# Mutations in a minibinder against a Paenibacillus GIY-YIG nuclease family protein

The target is a GIY-YIG nuclease family protein from Paenibacillus.

Target sequence: MEQERVIGVYEVTNTKNGRVFVGSSSNMNGAWSRARFELGFGVHPNKELQSDWKTYGADAFEFQVADQLKLKDKLRHDYKDVLDLTGEGEAARKMRDLRKDAIKLEEKWLELLREQGKNVYNK

Starting binder sequence: MPKLDSVEKHVEYLAKRKPELKNDLYMYFSQYKTAYKNKDFKGMQKVKKKFALIYLSLKKQRDSLGIIMNAEFIVDTLIEVYDDLLN

Computed backbone of the complex, before any changes:
Amino acid sequence: MEQERVIGVYEVTNTKNGRVFVGSSSNMNGAWSRARFELGFGVHPNKELQSDWKTYGADAFEFQVADQLKLKDKLRHDYKDVLDLTGEGEAARKMRDLRKDAIKLEEKWLELLREQGKNVYNK
Amino acid sequence: MPKLDSVEKHVEYLAKRKPELKNDLYMYFSQYKTAYKNKDFKGMQKVKKKFALIYLSLKKQRDSLGIIMNAEFIVDTLIEVYDDLLN
């Protein structure tokens, strides 16, 4: 079964202390692998998450898709549609709008977690 | 290799949109191809890190979505190629 592209918000949760990092991705299928790669090499931009990754180890962390955008048309997770969107035109404009929407969704999700009293890595 | 041919097209796109990165992008991708051919896992990891740092910098600078998605594709595909070779 071919998987659809999921654009939206993910959580990385430290299961030892309950602290949550919220991120967004234009392709959720690769988001966890990319995050683990960044954290494994010590190059993740969130310093506190990076420090806890080193302290608690990779096995302490869990990944979850928290929310996703409602897409008008299905997009492929395998990046075949990215080459079509690297030029000018309607498809490229739609992807620009989706990025803005994903950022807004991430901000909404962060506000929700903070209102619930969750401890987050995000500043 | 079809996956690396696809990466090359994305490197070309990124180099056109970010000409200041052109020489580094082509150099790193050439190093990855050589490391892949020689089964040099450490060399492949070093190049993956270079592209990841480029991707993260482009995100921090708030470059266009097309540029960010292009860099994202490169990183993800190089990870896939590494994982495929390891198995």

All structures and outcomes below are computed by a structural model, and although plausible, none has been checked by experiment.

## Trial 1: K49F and D76Y

With K49F in helix 3 and D76Y in helix 4, the design is expected to be a weaker binder than the starting sequence, which remains the baseline. Originally, K49 rests on the target's F41, while D76 forms a salt bridge with target R34 and a hydrogen bond with target Y79. The variant cannot be placed reliably. Tyrosine gives up the charge that pairs with arginine, but either mutation could be responsible.

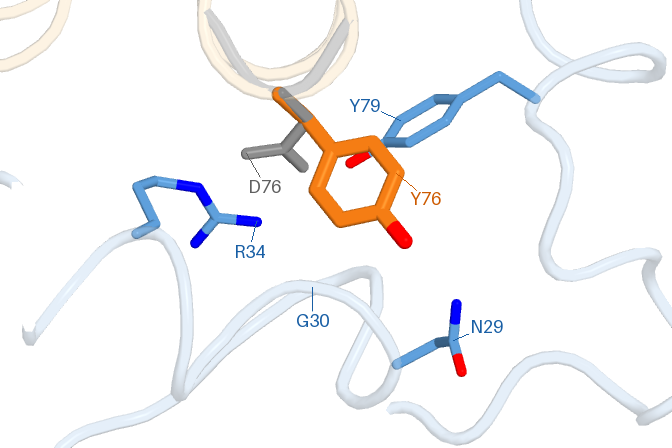
D76Y near target N29, G30, R34 and Y79, with the variant overlaid on the earlier pose, the old side chain gray, the new one orange and target residues blue. These views use one predicted model apiece and draw its polar contacts as dashes; the text follows the consensus of the predictions, so the two can differ.

## Trial 2: A52K and I68M

Combining A52K in helix 3 with I68M in helix 4 also gives a weaker predicted binder. In the baseline, A52 sits against the target's F37, and I68 only grazes target R99. The model finds no dependable arrangement for the variant. A charged lysine may suit the aromatic surface poorly, though its effect cannot be separated from that of M68.

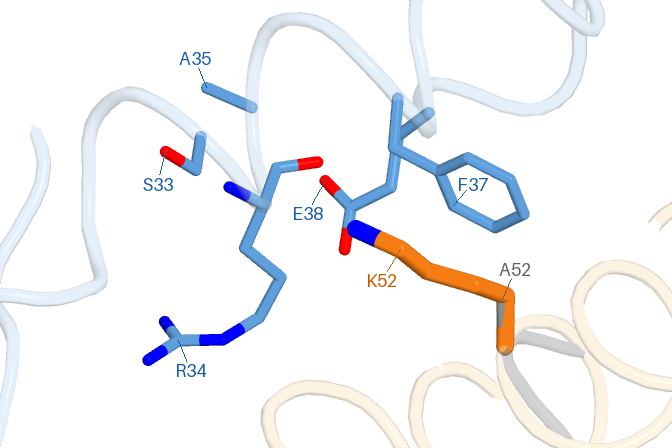
A52K overlaid on the earlier pose, near target S33, R34, A35, F37 and E38.

## Trial 3: K59F

K59F, in helix 3, is expected to weaken binding. The lysine makes only glancing contact with the target's S24, and the variant's position on the target is uncertain. So marginal a contact does not explain the loss.

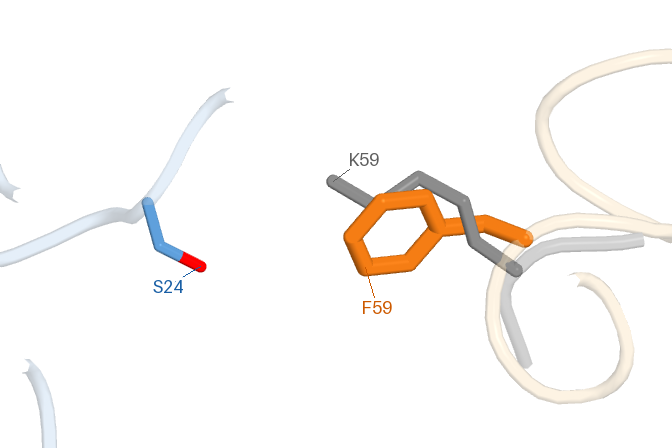
K59F overlaid on the earlier pose, near target S24.

## Trial 4: Y55E

Y55E, in helix 3, is expected to make a far stronger binder and becomes the baseline. Where tyrosine leans on the target's R34, glutamate forms a salt bridge with it, despite lying near the like-charged target E38.

The binder also shifts. Its E72 trades side-chain packing against R34 for a backbone hydrogen bond, V75 meets R34, and M69 reaches target R99, while L56 leaves target E38 and V43. The gain probably reflects both the new charge pair and this resettling.

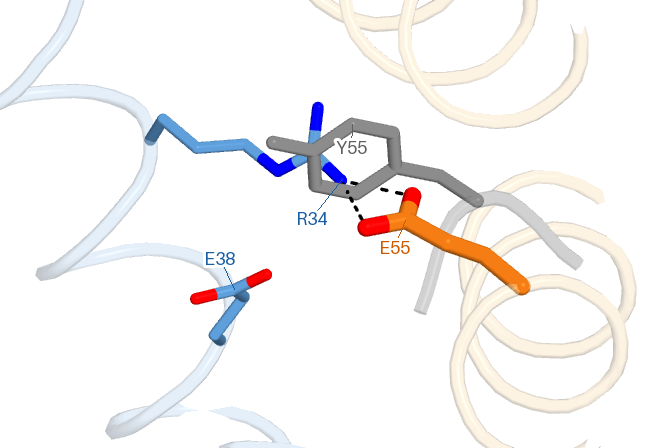
Y55E beside target R34 and E38.

## Trial 5: K48Y

A far weaker binder is expected from K48Y in helix 3, so it is set aside. Both lysine and tyrosine contact the target's F37, but the binder moves. The rigid ring may be hard to accommodate in the baseline arrangement, although the retained contact itself offers no explanation.

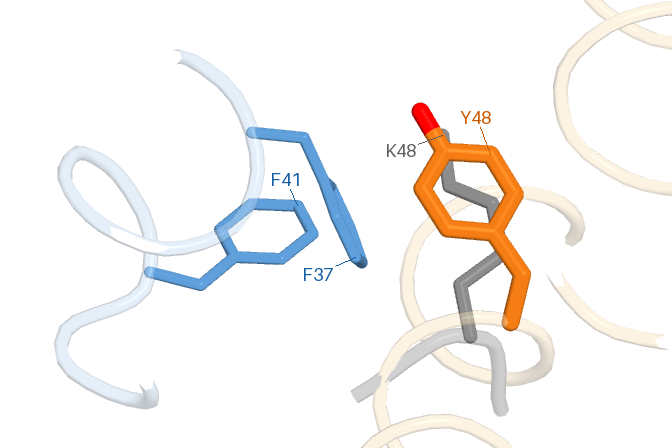
K48Y beside target F37 and F41.

## Trial 6: K49F

Alone on the current baseline, K49F is expected to bind far more weakly. This helix 3 lysine now only skims the target's F37, F41 and V43, and the phenylalanine variant has no reliable placement. Nearby hydrophobic residues evidently do not guarantee that a ring will fit. K49F could therefore have contributed to the loss in trial 1.

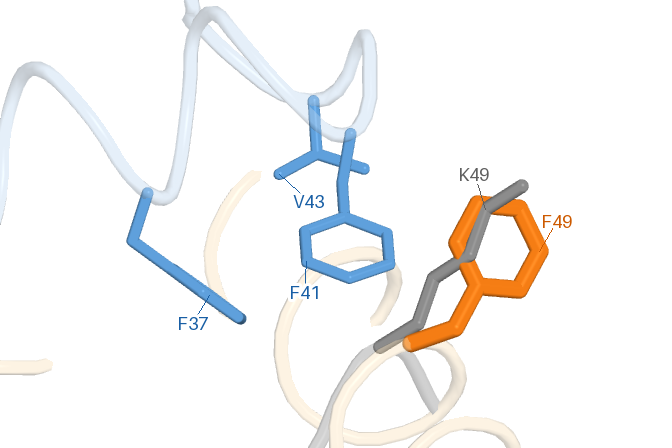
K49F overlaid on the earlier pose, near target F37, F41 and V43.

## Trial 7: Y13I

Y13I, in helix 1, yields a stronger predicted binder and joins Y55E in the baseline. Tyrosine touches the target's T86, whereas isoleucine lies against D84 in the same loop. The binder's P2, K3 and S6 also come into contact with target Y79. The smaller side chain may let helix 1 settle more closely along this loop.

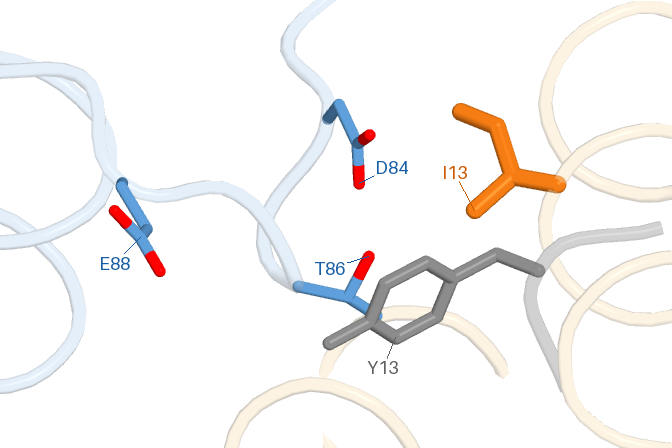
Y13I near target D84, T86 and E88.

## Trial 8: P2E

With P2E at the start of helix 1, the design is expected to be a far weaker binder, and proline stays. Its ring lies against the target's Y79, while the glutamate variant cannot be positioned with confidence. A flexible, charged side chain is plausibly a poor substitute for a compact nonpolar ring against tyrosine.

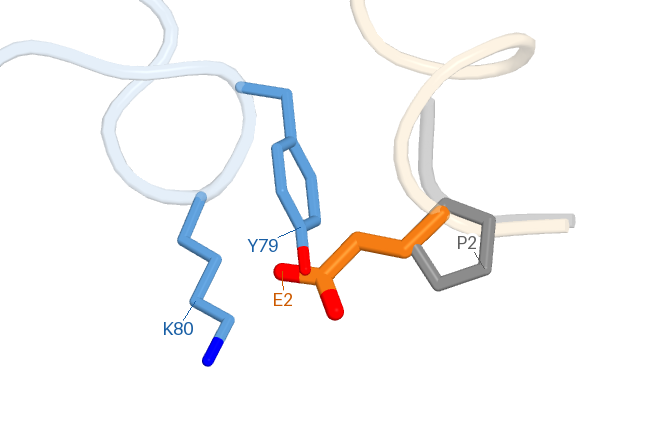
P2E overlaid on the earlier pose, near target Y79 and K80.

## Trial 9: I13K

Predicted binding weakens with I13K, and isoleucine is retained. Lysine turns the nonpolar contact with the target's D84 into a salt bridge, and binder N70 reaches target T86. However, helix 1 loses the contacts of S6 with target Y79 and K9 with target V82, along with a hydrogen bond from R17 to T86. The fit of the whole helix seems to matter more than this charge pair.

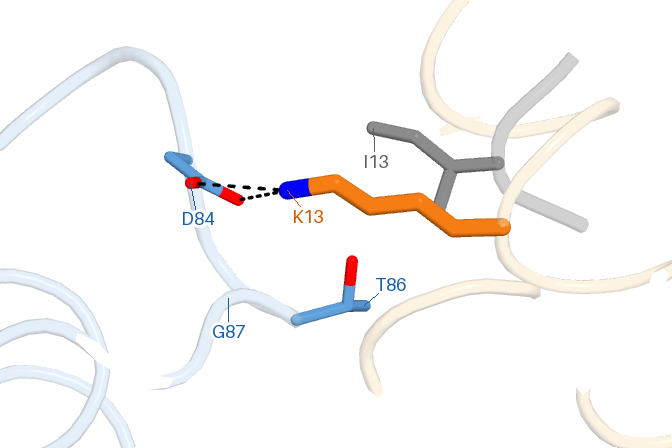
I13K near target D84, T86 and G87.

## Trial 10: K48M and A52M

Together, K48M and A52M in helix 3 are expected to make a stronger binder, and both enter the baseline. K48 touches the target's F37, and M48 extends to F41 as well. A52 touches target F37 and V43, and M52 adds E38 and F41. Elsewhere, binder Y82 meets F37, and D76 hydrogen-bonds to target N27.

Flexible, nonpolar methionines can mould themselves around aromatic rings. This may distinguish them from the tyrosine tried at 48 and the lysine at 52, but neither methionine can be credited individually.

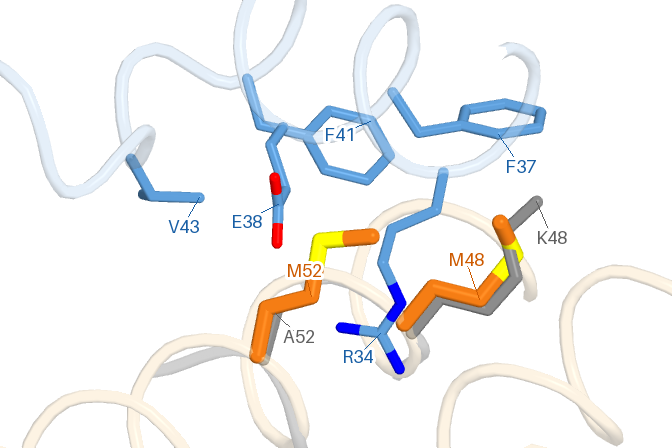
A52M and K48M near target R34, F37, E38, F41 and V43.

## Trial 11: K9V

K9V, in helix 1, leaves predicted binding about the same, so the baseline stands. Lysine reaches the target's V82, whereas the shorter valine makes no consistent contact. Binder E80 gains a hydrogen bond to target H77. The lysine contact appears dispensable, or its loss is offset.

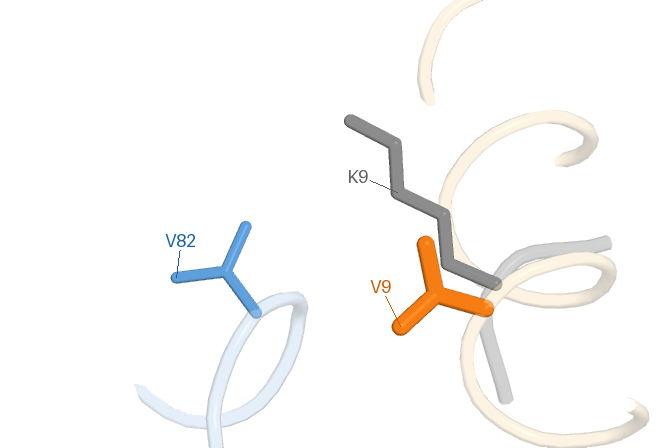
K9V near target V82.

## Trial 12: L53F and E72Q

The pairing of L53F in helix 3 and E72Q in helix 4 is expected to be a weaker binder than the baseline. Position 53 still touches the target's V43, and position 72 keeps its backbone hydrogen bond to target R34. Binder D76 loses its hold on target N27, while E80 gains a hydrogen bond to target Y79. Added bulk or lost negative charge could be the cause, and the contacts do not decide between them.

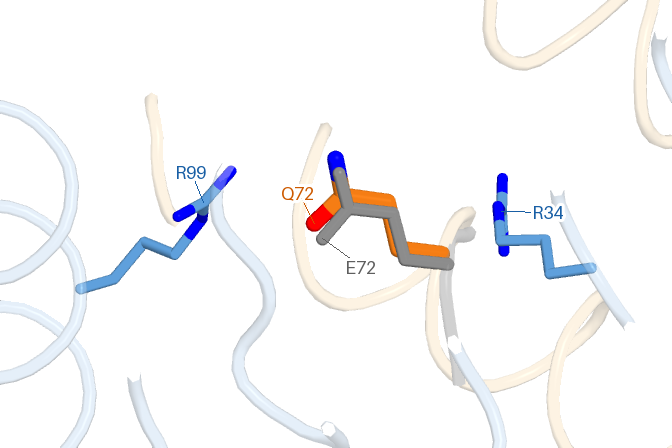
E72Q near target R34 and R99.

## Trial 13: E55Y

Restoring tyrosine with E55Y is expected to weaken binding, so glutamate stays. The salt bridge to the target's R34 gives way to simple packing. Binder E72 loses its backbone hydrogen bond to R34, instead lying against it and bonding to target S26. Although the like-charge approach to target E38 disappears, the result agrees with trial 4 and suggests that pairing with R34 is worth that cost.

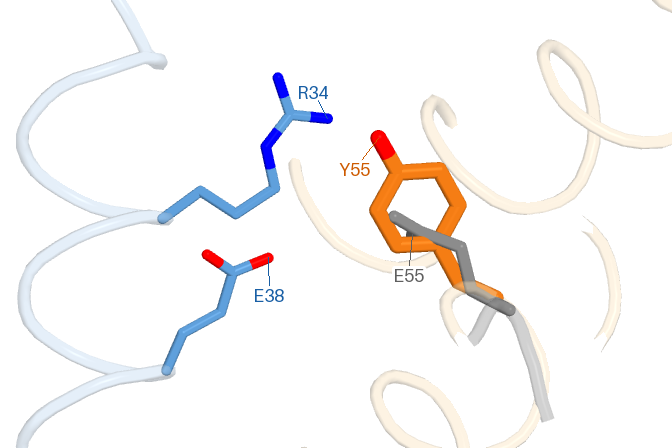
E55Y beside target R34 and E38.

## Trial 14: R17V and E55R

R17V in helix 1, combined with E55R, gives a weaker predicted binder, and neither is kept. R17 hydrogen-bonds to the side chain and backbone of the target's T86, which valine scarcely reaches. R55 gains a salt bridge with target E38 but brings positive charge close to target R34, and the backbone bond from binder E72 to R34 is lost. Either mutation could account for the decline.

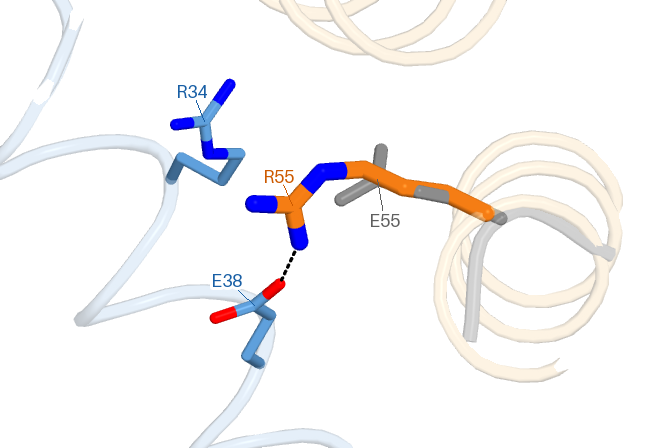
E55R beside target R34 and E38.

## Trial 15: E72W

With E72W, the design is expected to bind about as well as the baseline, which is unchanged. Tryptophan keeps the backbone hydrogen bond to the target's R34 and spreads across target S26, N27 and R34. Binder D76 loses its salt bridge to R34, while E80 gains one with target R5. These changes may cancel, and they suggest that position 72 need not be acidic.

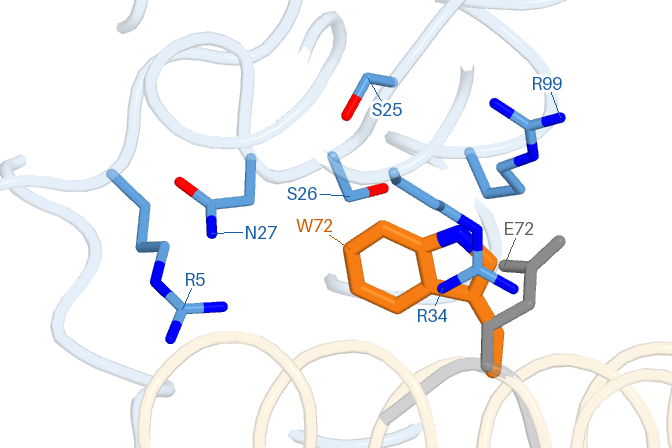
E72W among target R5, S25, S26, N27, R34 and R99.

## Trial 16: L56H

No appreciable change in predicted binding follows L56H in helix 3, and leucine stays. Leucine touches the target's P45. Histidine keeps that contact, reaches target E38 and V43, and hydrogen-bonds to E38 and the V43 backbone. The new bonds may only repay the cost of removing water from these polar groups.

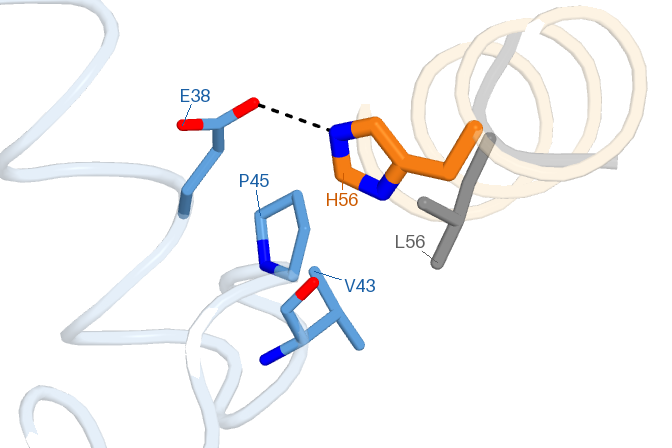
L56H beside target E38, V43 and P45.

## Trial 17: E72D

E72D is expected to be neither a stronger nor a weaker binder, and is not adopted. Aspartate keeps the backbone hydrogen bond to the target's R34 and adds a salt bridge to it. Meanwhile, binder R17 loses its bond to the target T86 backbone, and D76 its bond to target N27. With binder E55 and D76 already paired to R34, another acid may add little.

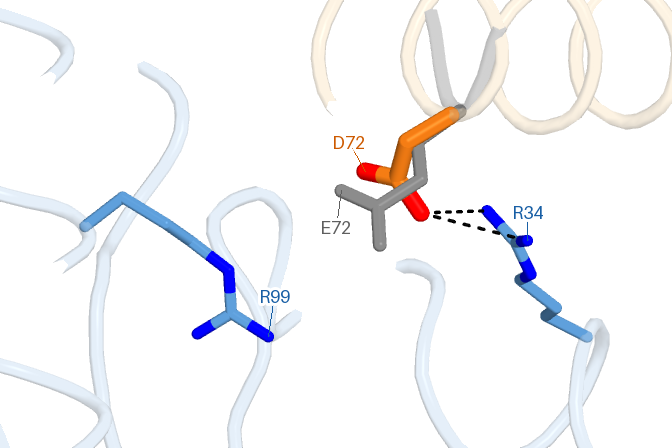
E72D near target R34 and R99.

## Trial 18: H10Y

H10Y, in helix 1, is essentially neutral for predicted binding, and the baseline holds. Either ring rests against the target's V82. Binder F73 gains contacts with target R5 and L85, and E80 bonds to target H77, without evident benefit.

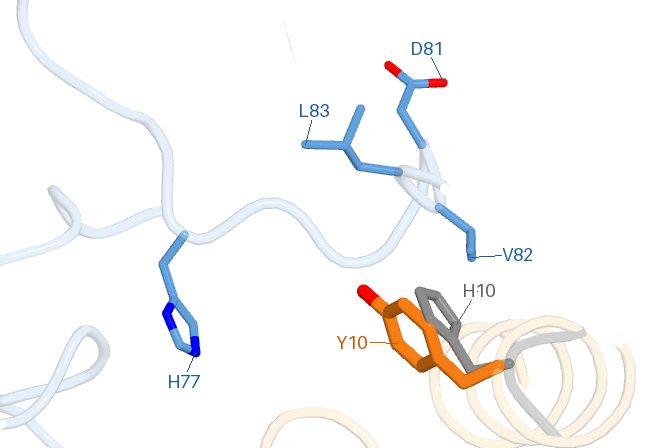
H10Y near target H77, D81, V82 and L83.

## Trial 19: H10E and Q45R

H10E in helix 1 and Q45R in helix 3 together give a comparable predicted binder and are not carried forward. Position 10 still touches the target's V82, and position 45 still touches target F41. Both contacts probably rely on side-chain carbon atoms more than on a particular polar group.

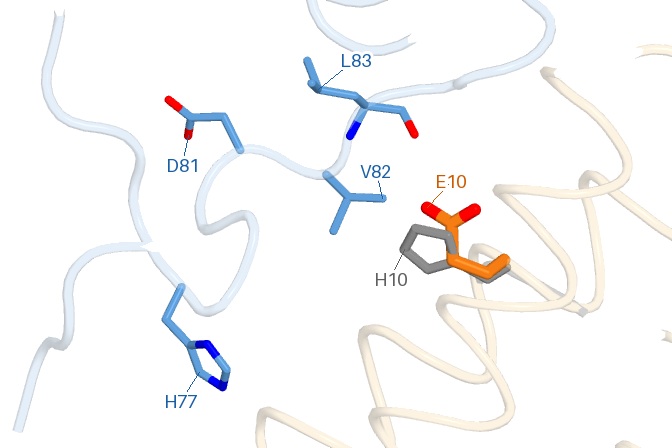
H10E near target H77, D81, V82 and L83.

## The final design

The best design overall comes from trial 10 and carries Y13I, K48M, A52M and Y55E. It is expected to be a far stronger binder than the starting sequence, and its interface is modelled with confidence.

Final binder sequence: MPKLDSVEKHVEILAKRKPELKNDLYMYFSQYKTAYKNKDFKGMQKVMKKFMLIELSLKKQRDSLGIIMNAEFIVDTLIEVYDDLLN

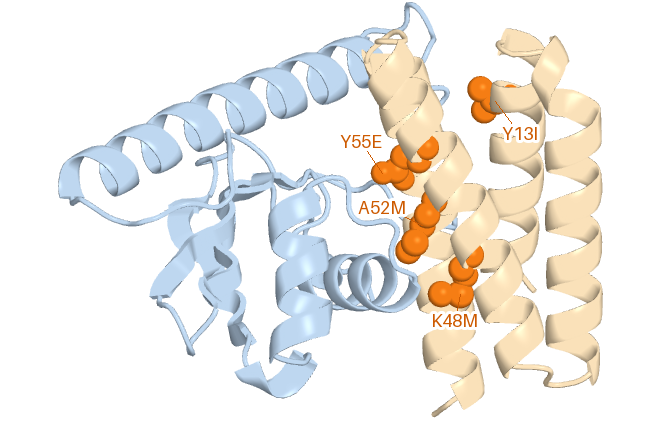
The final complex, with the target pale blue, the binder pale orange and the side chains that differ from the start as orange spheres.

## What the target wants from a binder

The predictions favor an acidic side chain at binder position 55, paired with target R34. The binder surrounds that arginine with a further salt bridge from D76, a backbone hydrogen bond from position 72, and nonpolar contacts from V75 and I79.

Over target F37, F41 and V43, the predictions favor flexible nonpolar side chains, represented by the methionine pair at binder positions 48 and 52. Along the target loop from Y79 to T86, they favor proline at binder position 2 and isoleucine at 13. Binder R17 supplies hydrogen bonds to T86, and L65 and M69 cover the target helix around R96 and R99, although their individual contributions are untested.

Binder positions 9, 10, 45, 56 and 72 tolerate some substitutions without predicted gain. The predictions argue against tyrosine at 13, 48 or 55, phenylalanine at 49 or 59, glutamate at 2 and lysine at 13. An added salt bridge or hydrogen bond is not enough in itself, particularly when neighbouring contacts are given up in exchange.